Designing a minibinder against an MliC family protein from Paracoccaceae

The site on this MliC family protein from Paracoccaceae poses a problem of mixed chemistry. Its strands and loops present hydrophobic side chains interspersed with polar groups and exposed backbone, and a binder has to cover the former without stranding the latter away from water. Every structure and effect described here is a prediction, with no binding measurements behind it.

Target sequence: MTHSIPLKLGAAHSVLSQTHICGDADAFAVQYVNMGANALAILPIDREERIFVNVVSDSGAKYVSGADVWWTKGDTATRENEMAAGSLQTCISQDTPPSK

Starting binder sequence: SKLNLPPAEVFRKGMEFIANISEVVRQFAKDSEEFESLMIELVYGKLRQYKLSKEEFDRIMEELKKEIRKLAEEFRKENQ

This is the structural model for those sequences.
């Protein structure tokens, strides 16, 4: 399903779409929207597009939406719900070549 | 670990954040009610990265909600 919202660059400095796969699940697109001082990530949770906000992290880029967390580090990422034990999933970007 | 900034500076960053992201959220939201709800959720997520007392957090959050409601009303008028 192509539910990603096409964004104009208006207030955004850049929009990058990357495809991710978490385990055996279907691939999904994440839109990374950079606005200079702030960044957003737009991705589906339970087949519903959600907006996540970038927050401070010691490494990579951490995005939050309520209790849901999307955390990227290089070509890997995790998604989890902080209110749901055992919900952590590791995901891989399909648009970044693996290291040799 | 949480960022340690004076409450006045946290408020200023909150206002800048709202202004900075509002156009993207407007393109995503289908109506003013969804716009307002999304903005509040995003600001809440952003603000909780700061080291604030409960009183400071609630006060700042209430002030930022006033700005969000103003923007939501503008959204509503543009879509009538």
């Amino acid at each position: 399903m192509t539910h990603s919202i096409p964004l104009k660059l208006g207030a955004a400095h850049s929009v990058l779409s990357q495809t991710h796969i978490c385990g055996d699940a279907d691939a999904f697109a994440v839109q990374y929207v950079n606005m200079g001082a702030n960044a957003l990530a737009i991705l589906p949770i339970d087949r519903e597009e959600r907006i996540f906000v970038n927050v401070v992290s010691d490494s990579g880029a951490k995005y939050v939406s309520g209790a849901d967390v999307w955390w990227t580090k290089g070509d890997t990422a995790t998604r989890e719900n902080e209110m749901a034990a055992g919900s952590l999933q590791t995901c891989i970007s399909q648009d970044t070549p693996p290291s040799k | 670990s949480k960022l340690n900034l004076p409450p006045a500076e946290v408020f200023r960053k909150g206002m800048e954040f709202i202004a900075n992201i509002s156009e993207v959220v407007r393109q995503f939201a289908k109506d003013s009610e969804e716009f307002e709800s999304l903005m509040i959720e995003l600001v809440y997520g952003k603000l909780r990265q700061y080291k604030l007392s409960k009183e400071e957090f609630d006060r700042i959050m209430e002030e930022l909600k006033k700005e969000i409601r103003k923007l939501a009303e503008e959204f509503r008028k543009e879509n009538q």

The 80-residue binder meets the target with two helices and an N-terminal loop. Each design makes one change to the template, meaning the best binder so far.

The predicted effect of Leu3Phe is that binding gets much weaker. This residue lies in the binder's loop, and both leucine and phenylalanine rest against the target's Val56. A rigid ring may fit there less comfortably, but the contacts alone do not explain the loss.

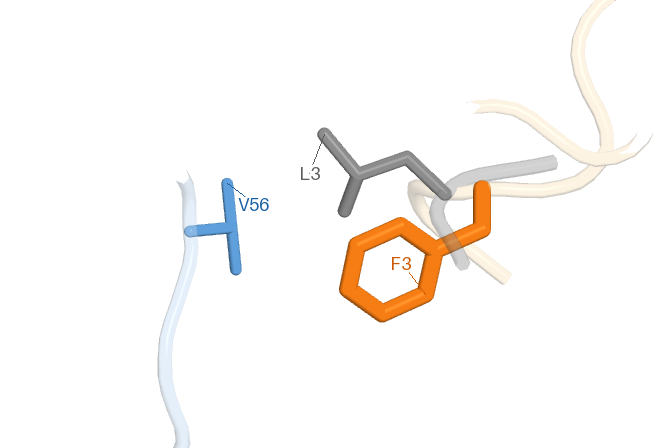
Leu3Phe beside target Val56, with the old side chain gray, the new one orange and target residues blue, as in all the close-ups. Each close-up shows one of several predicted models, with close polar atoms joined by dashes; the discussion ignores those that don't recur across predictions.

Phe17Tyr, in the first helix, makes for a far worse binder in the prediction. Phenylalanine lies against the target's Asn38 and Val53, whereas the tyrosine variant cannot be placed reliably on the target. The added hydroxyl may lack room, though without a trustworthy structure that remains a guess.

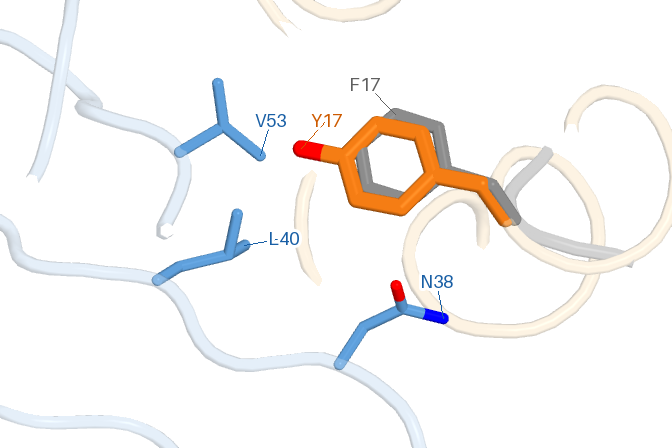
Phe17Tyr laid onto the template's pose, with target Asn38, Leu40 and Val53.

Leu3Ile in the binder's loop is predicted to strengthen binding. The partner is still the target's Val56, so the gain presumably comes from finer details of fit or loop shape. This design becomes the template.

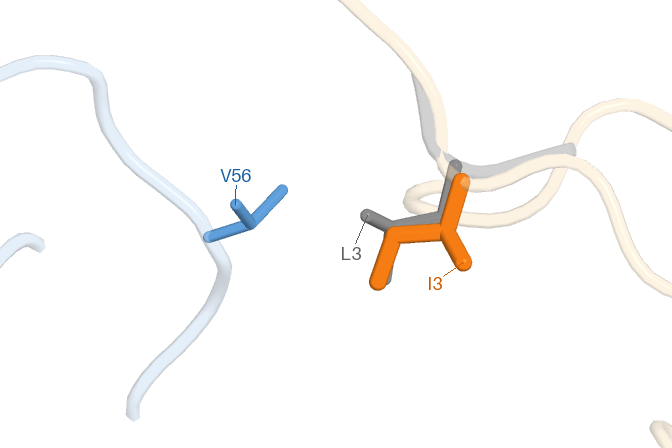
Leu3Ile beside target Val56.

Computed binding strength for Val24Ala seems far lower than for the template. From the first helix, valine reaches the target's Ala11, Met35 and Leu40, while alanine keeps only Met35. Removing the methyl groups probably leaves this hydrophobic patch underfilled, and new contacts from binder Leu38 to target Ile51 and binder Gln49 to target Val56 do not compensate.

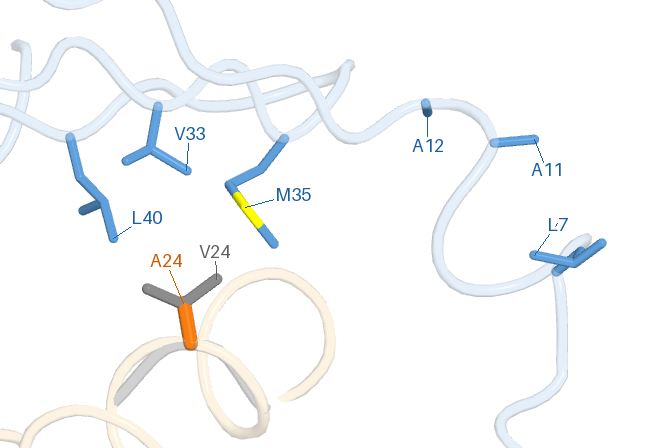
Val24Ala among target Leu7, Ala11, Ala12, Val33, Met35 and Leu40.

After Asn20Asp, also in the first helix, modelled binding improves. Aspartate keeps the hydrogen bond to the target's Asn38 and lies against Met35, giving up asparagine's bond to the Met35 backbone and its packing against Asn38. Binder Val24 also loses Met35, and binder Lys46 loses the Asn54 backbone. A carboxylate may accept the Asn38 bond more strongly, although the contacts do not make the gain obvious. Asp20 joins Ile3 in the template.

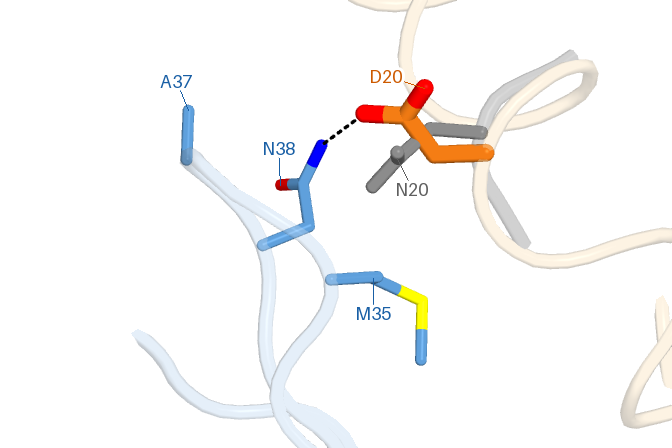
Asn20Asp with target Met35, Ala37 and Asn38.

Under Gln49Trp, in the second helix, interaction with the target is expected to be strongly disfavoured. Glutamine touches the target's Val55 and hydrogen-bonds to the backbone of Val56. Tryptophan keeps Val55 and reaches Lys62 but drops that bond, suggesting that extra surface is a poor substitute for a well-placed polar group.

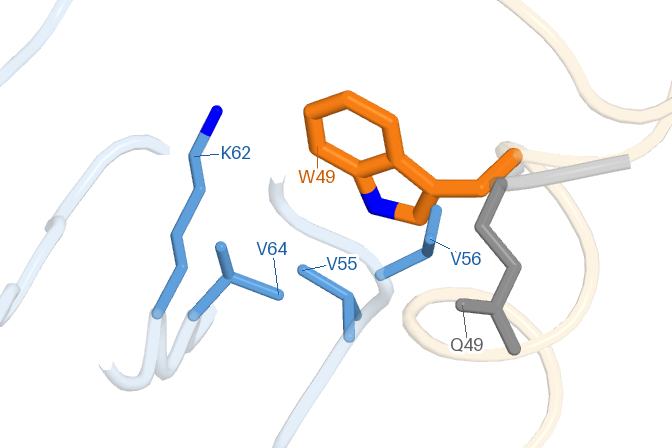
Gln49Trp with target Val55, Val56, Lys62 and Val64.

With Glu41Asp, binding is expected to get neither stronger nor weaker. From the second helix, glutamate hydrogen-bonds to the target's Ser65 and the backbone of Gly66, while the shorter aspartate makes no lasting contact. Those bonds apparently add little, perhaps because water replaces them easily. The template keeps Glu41.

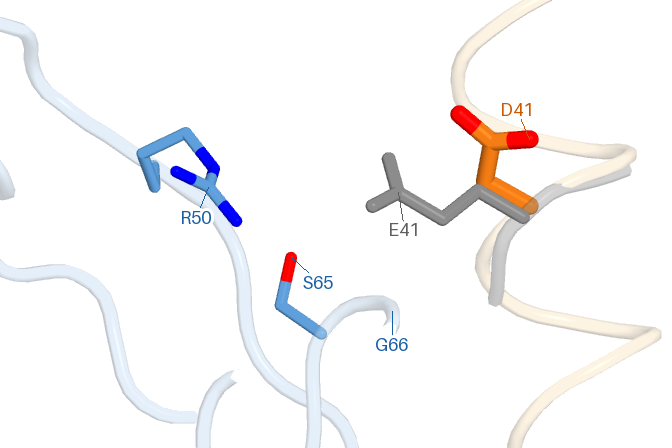
Glu41Asp near target Arg50, Ser65 and Gly66.

Lys46Ala, further along that helix, makes for an essentially unchanged binder in the model. Lysine hydrogen-bonds to the target's Asn38 and lies across Val53, whereas alanine only grazes Val53 and Val55. Holding a long, flexible side chain in place may cost about as much as its contacts return. Lysine stays.

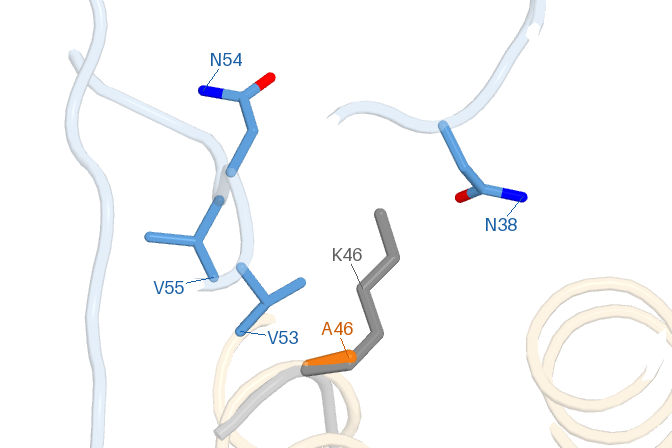
Lys46Ala near target Asn38, Val53, Asn54 and Val55.

Leu42Tyr in the second helix is predicted to weaken binding severely. Leucine sits against the target's Ile51, Phe52 and Val53, and with tyrosine no dependable bound arrangement emerges. Plausibly this stretch of strand cannot accommodate a larger ring with a polar tip.

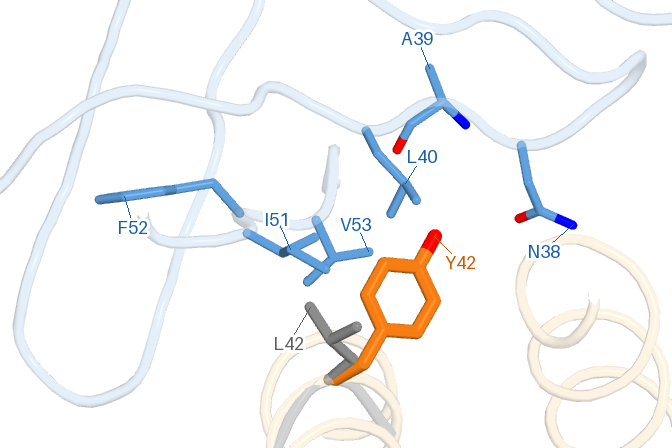
Leu42Tyr laid onto the template's pose, with target Asn38, Ala39, Leu40, Ile51, Phe52 and Val53.

Predicted binding strength for Phe28Leu seems level with the template. From the first helix, phenylalanine covers the target's Ile42, Glu49, Arg50 and Ile51. Leucine keeps both isoleucines and picks up Leu7, while binder Leu38 also meets Ile51. Hydrophobic cover seems to matter more here than the ring itself, and the change is not carried forward.

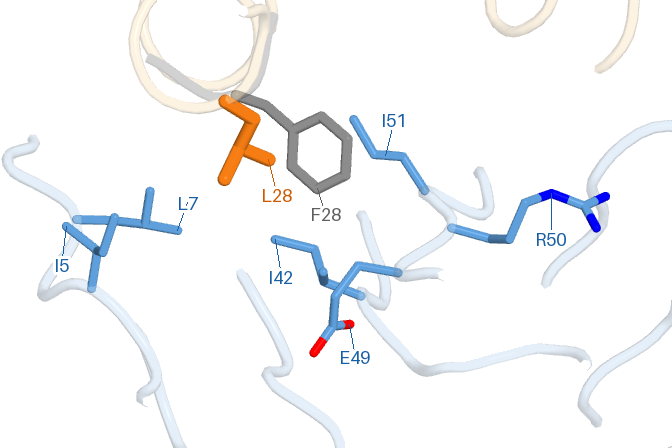
Phe28Leu among target Ile5, Leu7, Ile42, Glu49, Arg50 and Ile51.

After Lys46Asp, computed binding remains comparable. Aspartate only brushes the target's Asn38 and Val53, which lysine engages directly, and binder Leu42 loses Phe52 and Val53. Since both truncation and charge reversal are tolerated, position 46 appears to contribute little. The template is unchanged.

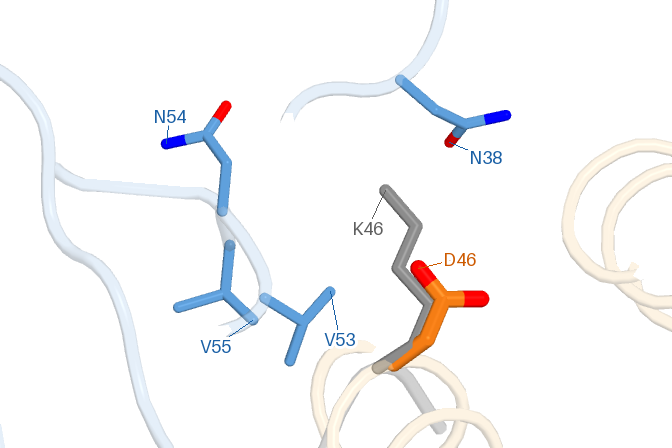
Lys46Asp near target Asn38, Val53, Asn54 and Val55.

Under Ile3Met, interaction with the target should be unaffected, according to the model. Methionine rests on the target's Val56 just as isoleucine does, so branching cannot be the whole reason for isoleucine's advantage over leucine. The loop seems to suit non-aromatic hydrophobic side chains, with differences that the contacts do not resolve. Ile3 stays.

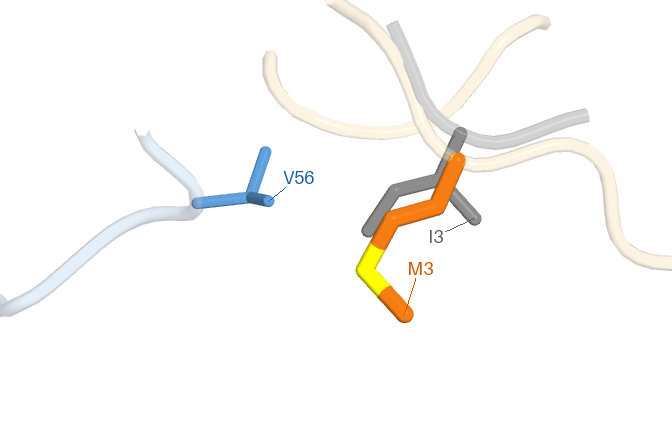
Ile3Met beside target Val56.

The predicted effect of Asp20Met is that binding gets much weaker. Methionine spreads over the target's Met35, Ala37 and Asn38, and the contacts that binder Val24 and Lys46 lost with Asn20Asp return. However, it cannot replace the hydrogen bond to Asn38 that asparagine and aspartate both make, so this spot probably calls for a short polar side chain.

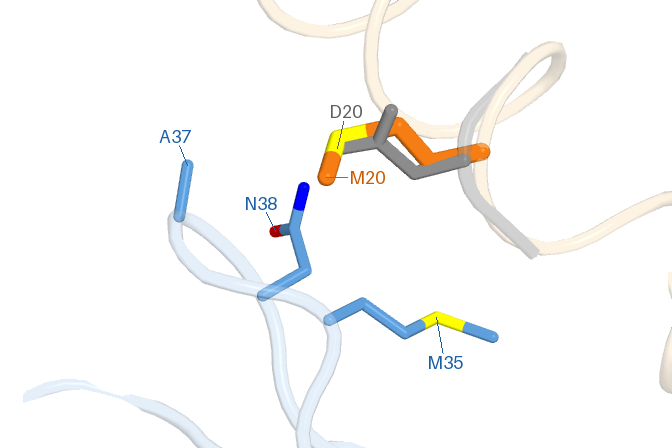
Asp20Met with target Met35, Ala37 and Asn38.

Phe28Asp makes for a worse binder in the prediction. Of phenylalanine's partners on the target, aspartate still packs only against Ile51, and it brings its negative charge close to Glu49. Repulsion and lost hydrophobic cover probably both contribute.

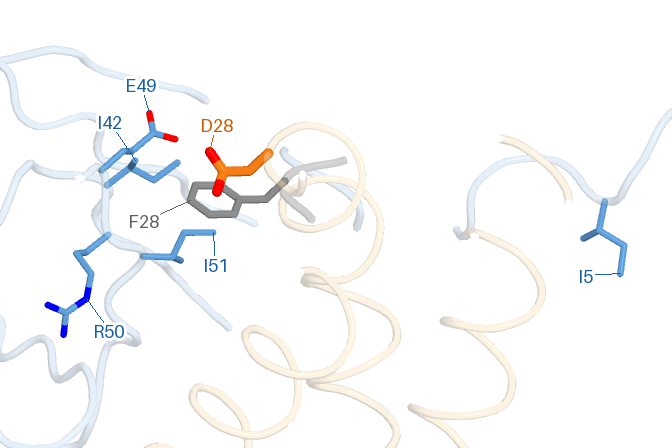
Phe28Asp among target Ile5, Ile42, Glu49, Arg50 and Ile51.

Phe17His is expected to leave binding as it is. Histidine trades packing against the target's Asn38 and Val53 for a hydrogen bond to Asn38. Nearby contacts shift, with binder Val24 regaining Met35 and binder Ile21 losing Leu40. A polar ring is thus tolerated, which points to length as tyrosine's likelier problem. The template keeps Phe17.

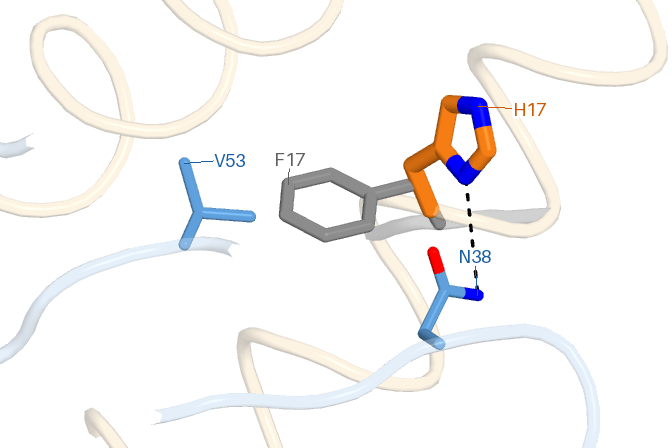
Phe17His with target Asn38 and Val53.

Modelled binding strength for Phe28Met seems on a par with the template. Methionine lets go of the target's Glu49 and Arg50 but, like leucine, holds Ile42 and Ile51, supporting the view that these isoleucines are the partners that count. Phe28 stays.

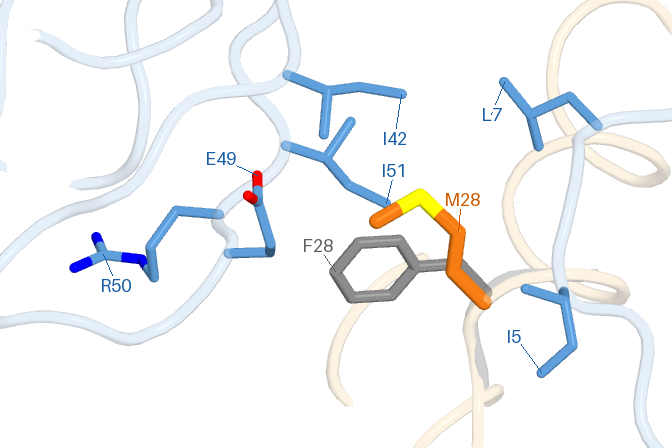
Phe28Met among target Ile5, Leu7, Ile42, Glu49, Arg50 and Ile51.

After Gln49His, predicted binding deteriorates sharply. Histidine still touches the target's Val55 but misses the Val56 backbone, as tryptophan does. In both variants binder Lys46 regains its bond to the Asn54 backbone, to no avail. Glutamine's flexible amide seems to reach a position that neither ring can.

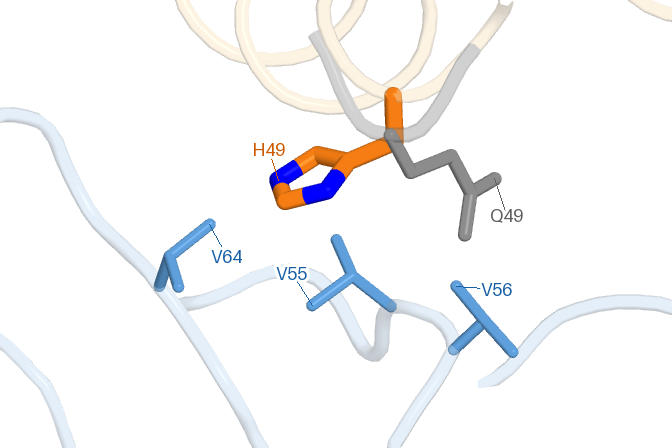
Gln49His with target Val55, Val56 and Val64.

Under Gly45Asp, in the second helix, interaction with the target is expected to be favoured. Glycine hardly reaches the target's Val53, Val55 and Val64. Aspartate packs against Val53, Val64 and Ser65 and hydrogen-bonds to the backbone of Gly66. Meanwhile binder Phe17 gains Leu40 and binder Leu42 loses Phe52. The new side chain probably fills a gap while pairing with exposed backbone, and replacing glycine may also steady the helix. This design becomes the template.

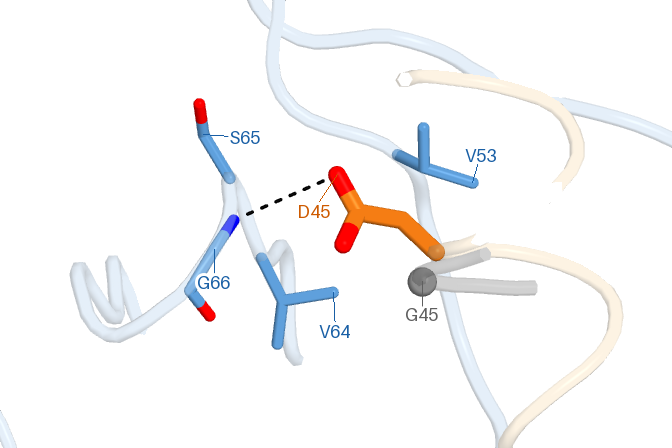
Gly45Asp with target Val53, Val64, Ser65 and Gly66.

The best design overall combines Leu3Ile, Asn20Asp and Gly45Asp. It is predicted to bind far better than the starting binder, and its interface is modelled with confidence.

Final binder sequence: SKINLPPAEVFRKGMEFIADISEVVRQFAKDSEEFESLMIELVYDKLRQYKLSKEEFDRIMEELKKEIRKLAEEFRKENQ

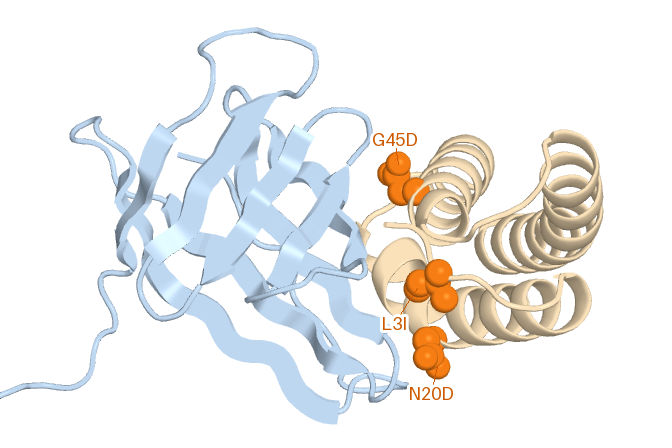
The whole final complex, with the target pale blue, the binder pale orange and the side chains that differ from the start as orange spheres.

For this target, the predictions favour a closely fitted hydrophobic core. On the binder, that means valine at 24 over the target's Leu40, leucine at 42 against Ile51 and Val53, and phenylalanine, leucine or methionine at 28 beside Ile51. Position 17 takes phenylalanine or histidine next to the target's Asn38, and position 3 does best with isoleucine or methionine against Val56.

Around that core, the predictions favour precisely placed polar groups: binder Asp20 for the target's Asn38, Asp45 for the Gly66 backbone and Gln49 for the Val56 backbone. The hydrogen bonds from binder positions 41 and 46 appear dispensable. The changes to avoid are phenylalanine at 3, tyrosine at 17 or 42, a smaller side chain at 24, a negative charge at 28 near the target's Glu49, and anything at 20 or 49 that trades a hydrogen bond for bulk.